The target is a restriction endonuclease type IV Mrr domain-containing protein.

Target sequence: MVSHLKRSGWTIREVEKNVYKPNGQQLTEIDIIAEKNGRTVYIECKRSFGDIKPKQILTQAEYAKSKGVRKIYMYYSEDVFSPGQHYRVMEAIRNAKSKFGVDVELVQLTSEFN

Starting minibinder sequence: QEEEGETEEERRERELEKALRKAKRIAEALRDVLENDPDFRATKEERDQILEQFFRIYEKKLRRVFKNKDGRLDKKTDRRIERYFKYLKKKFQ

Here is the predicted structure of the unmutated complex.
């Protein structure tokens, strides 16, 4: 209710959006689509770096390009991964930029236990 | 035989707990973007409003997703969702 008092302010466009190809198969899933004054950002949240899927980075970037969105945040809490998976994630981020012009930014959010 | 086996109720409770924990992670990420991204940075009042909008949307979604086959939400599940989102709203104020 209170949020509509700012006519051109922030809004949450989508929460856990499933995106489908024309043939009906799932292309990707996006945790949050948020917008401010015509600018849109995608936010994806993972429990650990190791849960980040390189394919999801690329499918989200492809969809983002089709919507004129140039920024995706990938948040993670735990820094647990294998070297091979880490390499493939970084490779996917580079390809997202080179193929789709989409900046994918990794951000660690650490929480103190108690 | 089934030391780690789950009943259907136990599986649903675990899935609910995962979803509630994810709501917290999303809220933390959203707050971080709202505080730090130069294009999306918001005042405290705006952040509170946006987070409240997210909590409202996600809580409604979880209540829908976790209905029984008869389309009803059992009271125990409903109360757990309600209590967790009250906790989240307070935590993020």
């Amino acid at each position: 209710m209170v949020s509509h008092l700012k006519r051109s302010g922030w809004t949450i466009r989508e929460v856990e959006k499933n995106v489908y190809k024309p043939n009906g198969q799932q292309l990707t899933e996006i945790d949050i689509i948020a917008e401010k004054n015509g600018r849109t950002v995608y936010i994806e949240c993972k429990r650990s770096f190791g849960d980040i899927k390189p394919k999801q980075i690329l499918t989200q970037a492809e969809y983002a390009k089709s919507k004129g969105v140039r920024k995706i945040y990938m948040y993670y809490s735990e820094d647990v991964f294998s070297p091979g998976q880490h390499y493939r994630v970084m490779e996917a981020i580079r390809n997202a930029k080179s193929k789709f012009g989409v900046d994918v930014e990794l951000v660690q959010l650490t929480s103190e236990f108690n | 035989q089934e030391e780690e086996g789950e009943t259907e109720e136990e599986r649903r409770e675990r899935e609910l707990e995962k979803a509630l924990r994810k709501a917290k992670r999303i809220a933390e990420a959203l707050r971080d973007v709202l505080e730090n991204d130069p294009d999306f940075r918001a005042t405290k009042e705006e952040r509170d409003q946006i987070l409240e909008q997210f909590f409202r949307i996600y809580e409604k979604k979880l209540r829908r997703v976790f209905k029984n086959k008869d389309g009803r939400l059992d009271k125990k599940t409903d109360r757990r969702i309600e209590r967790y989102f009250k906790y989240l709203k307070k935590k993020f104020q």

All structures, and all judgements of whether a mutation strengthens, weakens or preserves binding, are computed rather than measured.

## Candidate 1: Arg41Pro

If Arg41Pro is introduced into the binder, binding is predicted to weaken. Arg41 lies in a loop, where its backbone hydrogen-bonds to target Lys36; proline only grazes that lysine. Its constrained backbone, which has no amide hydrogen, may be unable to support the bond. The starting sequence remains the working design.

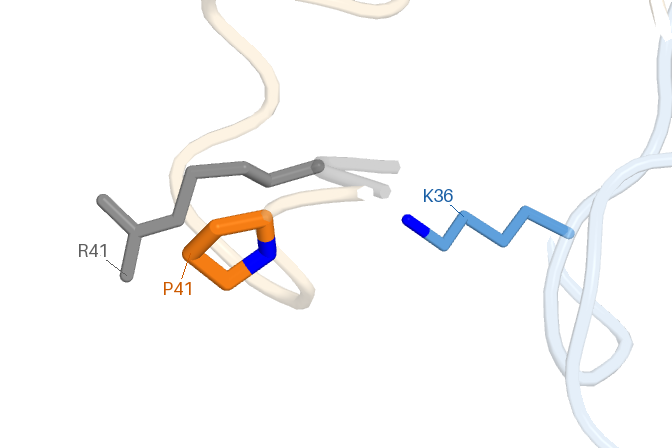
Arg41Pro beside target Lys36, with the old side chain in gray, the new one in orange and the target in blue. In every panel, a dashed line is a polar contact in that particular model; a bond that most other predictions lack is treated as absent in the text.

## Candidate 2: Arg41Gln

Arg41Gln is expected to weaken binding greatly and is discarded. The backbone bond to target Lys36 again disappears, and the binder shifts, separating its Lys22 from target Asp31 and its Arg25 from target Arg47. Since glutamine has an ordinary backbone, proline's peculiarities cannot explain both results; arginine may help position this loop.

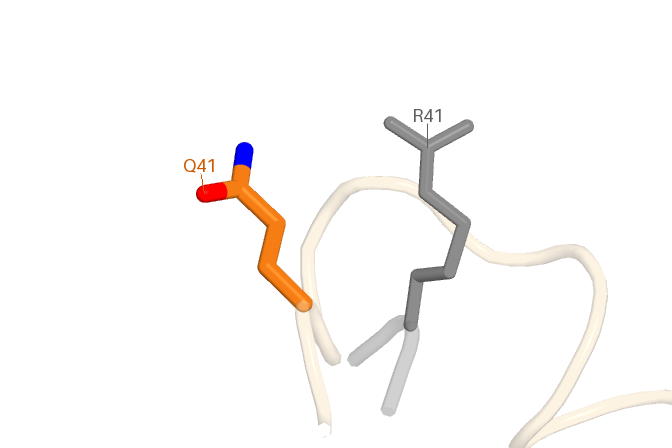
Arg41Gln, with the old binder superimposed on the new pose and no target residue near enough to draw.

## Candidate 3: Lys22Ile + Ala29Leu + Asp37Tyr

With Lys22Ile + Ala29Leu + Asp37Tyr, predicted affinity falls sharply, and the set is dropped. Originally, Lys22 and Ala29 of the binder's first helix respectively form a salt bridge with target Asp31 and rest against target Tyr75, while its loop residue Asp37 hydrogen-bonds to target Tyr73. The candidate cannot be placed reliably on the target, so its contacts are unknown and no single mutation can be blamed.

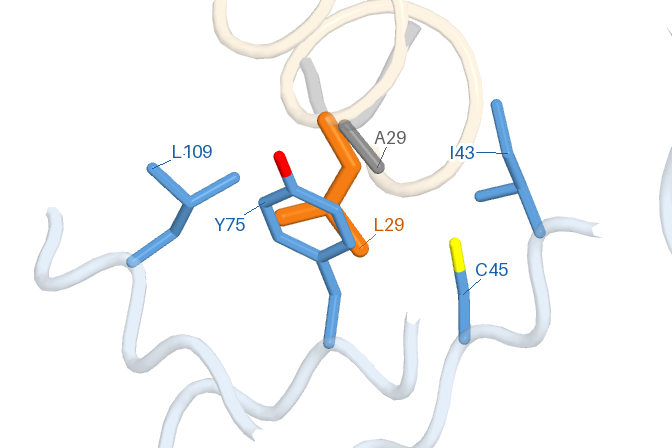
Ala29Leu, superimposed on the earlier design's pose, with target Ile43, Cys45, Tyr75 and Leu109.

## Candidate 4: Gln49Ser

Against the working design, the computed outcome of Gln49Ser is essentially neutral. Gln49, in the binder's second helix, only brushes target Val2 and Ser3, and serine has no stable partner. Binder Lys61 also loses a hydrogen bond to the backbone of target Glu16, apparently at little cost. Glutamine is retained.

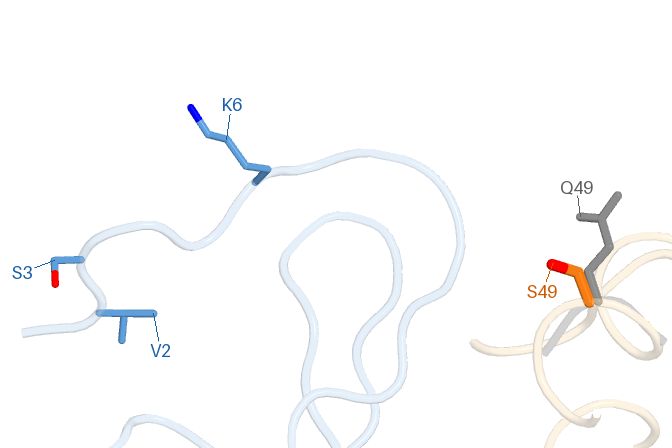
Gln49Ser with target Val2, Ser3 and Lys6.

## Candidate 5: Phe40His

If the binder carries Phe40His, modelled binding stays about the same. The loop phenylalanine lies against target Trp10, Lys36 and Val41, whereas the more polar histidine makes only glancing contact with target Ser8 and Lys36. The original packing thus seems dispensable, although the mutation is not adopted.

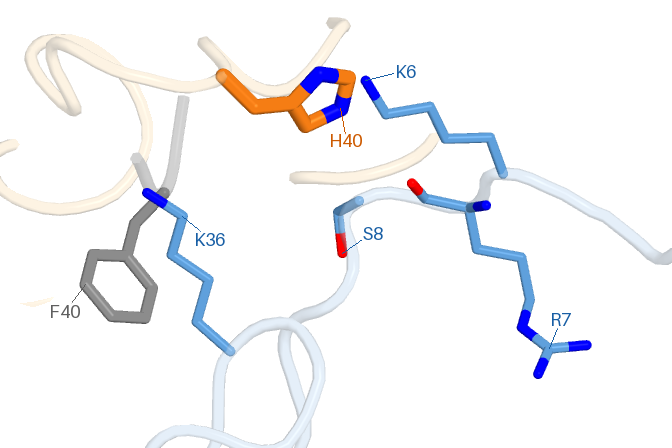
Phe40His with target Lys6, Arg7, Ser8 and Lys36, the old binder superimposed on the new pose.

## Candidate 6: Leu30Trp + Phe40Asp + Arg56Tyr

The prediction for Leu30Trp + Phe40Asp + Arg56Tyr is weaker binding. In the binder's first helix, Trp30 extends leucine's contact with target Ile12 to Trp10, Ala34 and Ile43. Binder Asp40 leaves target Trp10 and Val41 and hydrogen-bonds to Ser8, while position 56 remains unengaged. The binder shifts, and its Ile50 and Gln53 stop packing against target Ile12. Tryptophan's bulk could be responsible, but the effects cannot be separated, and none of the mutations is kept.

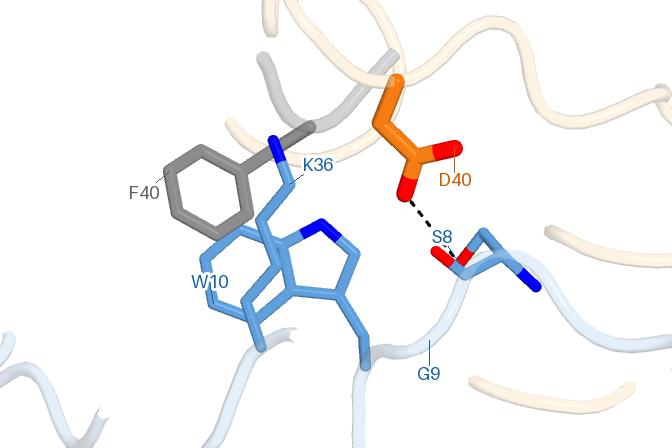
Phe40Asp with target Ser8, Gly9, Trp10 and Lys36, the old binder superimposed on the new pose.

## Candidate 7: Arg41Trp + Ala42Phe + Phe54Gly

For Arg41Trp + Ala42Phe + Phe54Gly, computed affinity is much lower, and the working design stands. In a shifted pose, binder Phe42 gains contact with target Gly9 and Trp10, but Trp41 loses the backbone bond to target Lys36. Glycine removes the ring that covered target Val15 and Ile32, and may also loosen the binder's second helix. Either loss could outweigh the added packing.

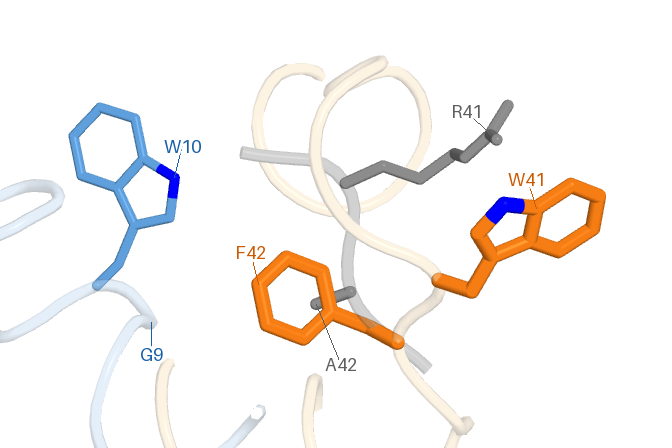
Ala42Phe and Arg41Trp with target Gly9 and Trp10, the old binder superimposed on the new pose.

## Candidate 8: Asp37Glu

Compared with the working design, Asp37Glu leaves computed binding about level. The longer loop side chain preserves both packing and hydrogen bonding with target Tyr73, but brings its negative charge near target Glu105. Any repulsion appears small or compensated, and aspartate stays.

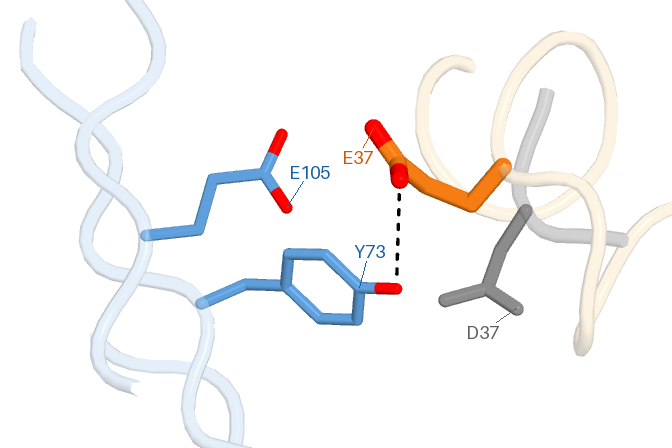
Asp37Glu with target Tyr73 and Glu105.

## Candidate 9: Val33Ile + Phe40Tyr + Ile57Ala

If Val33Ile + Phe40Tyr + Ile57Ala is introduced, binding is expected to weaken. Binder Ile33 keeps valine's contacts with target Ile43, Tyr73 and Tyr75, and Tyr40 adds target Tyr73 to phenylalanine's partners. Binder Ala57, however, scarcely reaches target Val15, where isoleucine covered both Ile12 and Val15. That lost hydrophobic contact is a plausible cause, though it is not tested alone. The set is discarded.

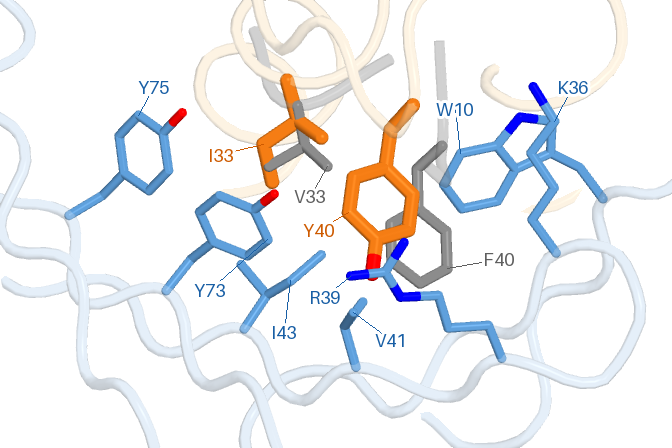
Phe40Tyr and Val33Ile with target Trp10, Lys36, Arg39, Val41, Ile43, Tyr73 and Tyr75.

## Candidate 10: Phe40Met

Phe40Met is predicted to weaken binding and is not retained. Methionine meets target Trp10 and Tyr73 but gives up Lys36 and Val41. Elsewhere, binder Asp37 approaches the like-charged target Glu105, and binder Arg25 leaves target Arg47. Because histidine is tolerated with less packing, these wider adjustments may matter more than the missing phenyl ring.

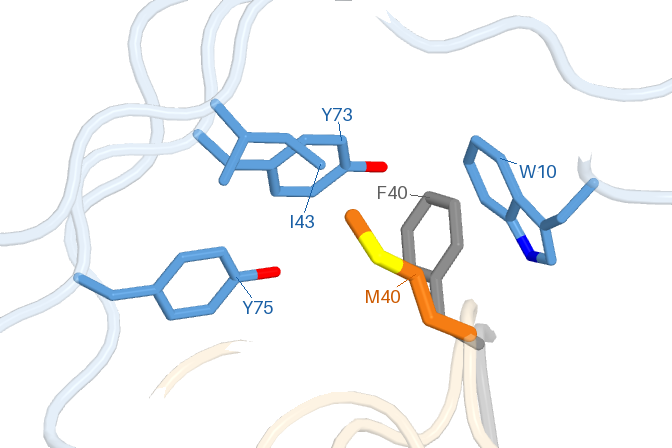
Phe40Met with target Trp10, Ile43, Tyr73 and Tyr75, the old binder superimposed on the new pose.

## Candidate 11: Asp39Glu

With Asp39Glu, predicted affinity improves. The binder's loop aspartate already rests against target Arg39; glutamate keeps that contact and adds a salt bridge. As the charge is unchanged, the extra methylene probably supplies the reach needed to pair carboxylate with guanidinium. This candidate becomes the working design.

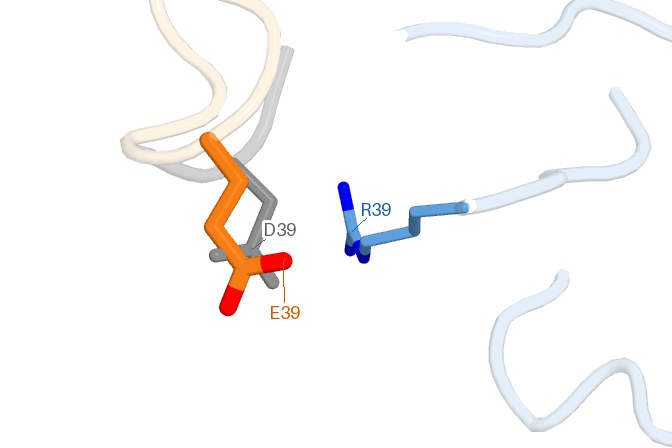
Asp39Glu with target Arg39.

## Candidate 12: Ile50Phe

Relative to the new working design, the computed effect of Ile50Phe is strongly unfavorable. This second-helix isoleucine sits against target Trp10 and Ile12, and phenylalanine additionally reaches Thr11 and Ala34. Yet binder Leu30 loses target Ile12, binder Val33 loses target Ile43, and the backbone bond from binder Arg41 to target Lys36 breaks. The larger ring appears to displace its neighbors, and isoleucine is kept.

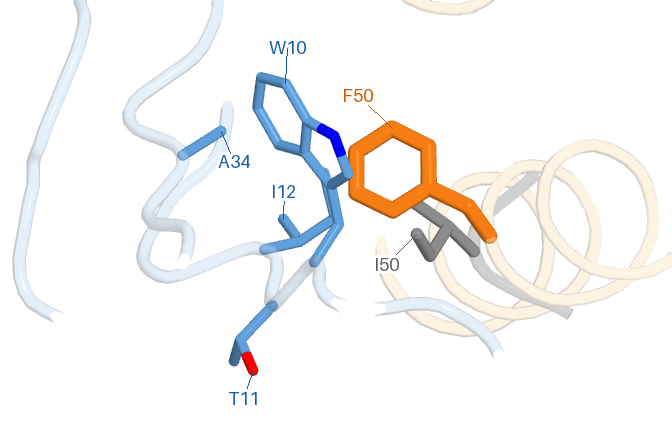
Ile50Phe with target Trp10, Thr11, Ile12 and Ala34.

## Candidate 13: Phe40Glu

If Phe40Glu is added, modelled binding improves, and the mutation joins Asp39Glu in the working design. Phenylalanine here contacts target Trp10, Glu35, Lys36, Arg39 and Val41. Glutamate remains against Trp10 and Lys36, bonds to Trp10 through its own backbone, and hydrogen-bonds to target Asn37.

Nearby, binder Asp37 transfers its packing from target Tyr73 to Trp10, and binder Glu46 gains contact with target Gly9 and a salt bridge to Lys36. This reorganized polar network seems to outweigh the loss of binder Lys61's bonds to the target backbone at Val15 and Glu16.

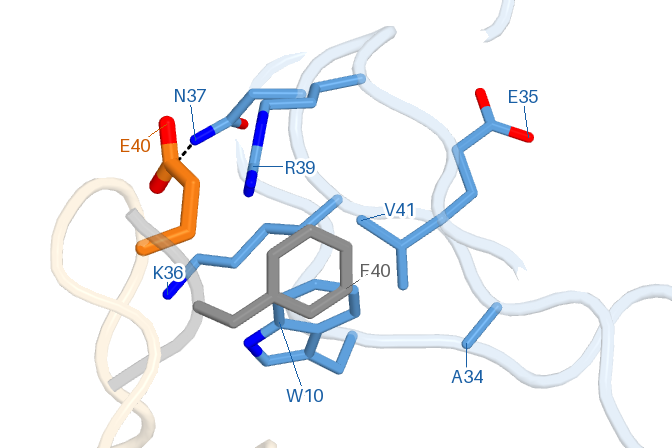
Phe40Glu with target Trp10, Ala34, Glu35, Lys36, Asn37, Arg39 and Val41.

## Candidate 14: Glu28Ala

Glu28Ala is expected to leave binding essentially unchanged. In the binder's first helix, glutamate touches target Phe113; alanine touches both Leu109 and Phe113, and binder Phe92 also reaches the latter. Neither the charge nor the added packing seems decisive, and the mutation is not carried forward.

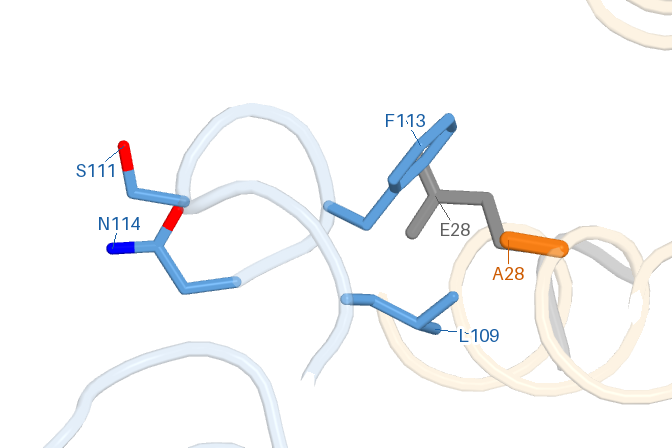
Glu28Ala with target Leu109, Ser111, Phe113 and Asn114.

## Candidate 15: Phe54Leu

With Phe54Leu, computed affinity declines. Phenylalanine spans target Ile12, Val15 and Ile32, which leucine only skims, and binder Lys22 and Lys61 both lose salt bridges to target Glu16. Hydrophobicity alone appears insufficient: this patch on the target's strands probably needs the ring's size and reach. Phenylalanine stays.

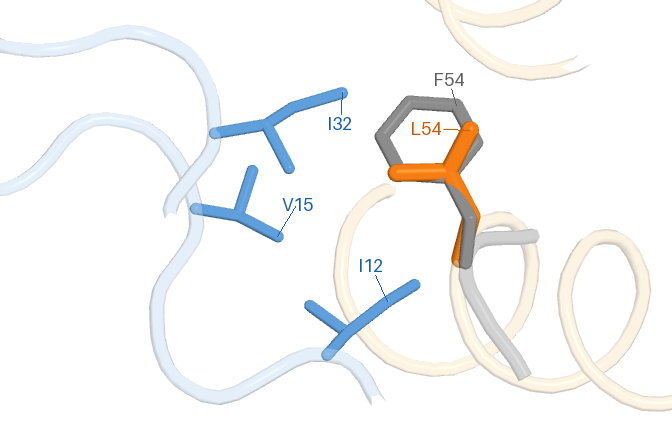
Phe54Leu with target Ile12, Val15 and Ile32.

## Candidate 16: Lys18Arg + Leu34Val + Lys61Arg

Against the working design, Lys18Arg + Leu34Val + Lys61Arg is computed to favor binding, and all three mutations are adopted. Their immediate partners do not change: binder position 18 has no stable contact, 34 rests on target Trp10, and 61 packs and forms a salt bridge with target Glu16.

Binder Glu40 gains a salt bridge to target Lys36, while binder Lys22, Ile26 and Asp37 lose interactions with target Glu16, Asp31 and Tyr73, respectively. These mixed changes neither clearly explain the gain nor single out a mutation.

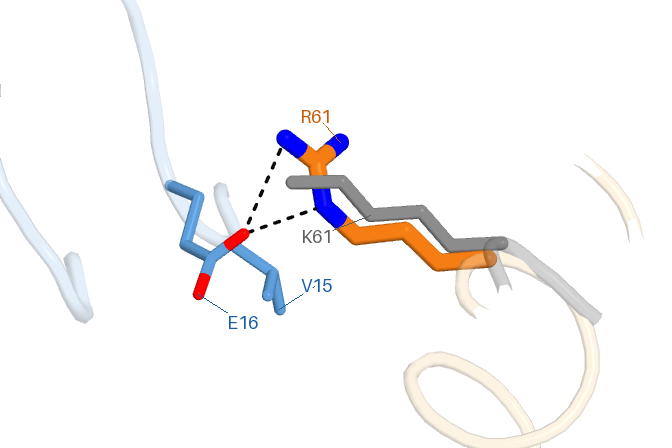
Lys61Arg with target Val15 and Glu16.

## Candidate 17: Gln53Leu

If Gln53Leu is introduced, predicted binding stays about the same. Leucine preserves this second-helix position's packing against target Ile12, but cannot make glutamine's hydrogen bonds to target Thr11 and the Ile12 backbone. Those bonds may contribute little net energy, or hydrophobic contact may compensate. Glutamine is retained.

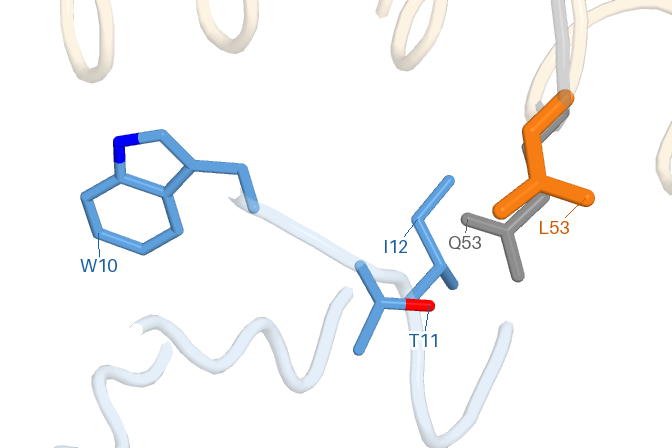
Gln53Leu with target Trp10, Thr11 and Ile12.

## The resulting design and the target's preferences

The best design overall is candidate 16, which carries Lys18Arg + Leu34Val + Asp39Glu + Phe40Glu + Lys61Arg. It is predicted to bind far better than the starting design, and its interface is modelled with confidence.

Final sequence: QEEEGETEEERRERELERALRKAKRIAEALRDVVENDPEERATKEERDQILEQFFRIYEKRLRRVFKNKDGRLDKKTDRRIERYFKYLKKKFQ

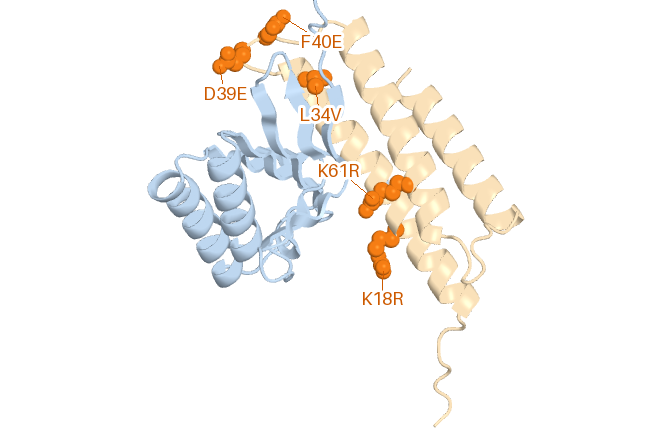
The final complex, with the target in pale blue, the binder in pale orange and side chains that differ from the start as orange spheres.

The predictions favor a closely fitted hydrophobic core. In the binder's second helix, Ile50, Phe54 and Ile57 together cover target Trp10, Ile12, Val15 and Ile32. Single mutations support isoleucine over a bulky ring at position 50, and a ring over leucine at 54; the case for isoleucine at 57 is less direct. From the first helix, the small or branched Ile26, Ala29, Val33 and Val34 meet a target surface formed by Trp10, Ile32, Ile43, Cys45, Tyr73 and Tyr75, although none is varied alone.

Around this core, the models favor complementary charge, most clearly glutamates at binder positions 39 and 40, facing target Arg39 and Lys36. These appear to act as a network: in the final complex, binder Asp37 supplies the salt bridge to Arg39, with Glu39 packed alongside, while binder Glu40 and Glu46 pair with Lys36. Basic binder residues Lys22, Arg61 and Lys91 in turn meet target Asp31, Glu16 and Glu112.

The predictions argue against methionine at binder position 40 and against replacing binder Arg41, even though its backbone bond is absent from the final interface. In the core, they disfavor both shrinking the side chain at binder position 54 and adding bulk, as at position 50, that gains contacts at its neighbors' expense.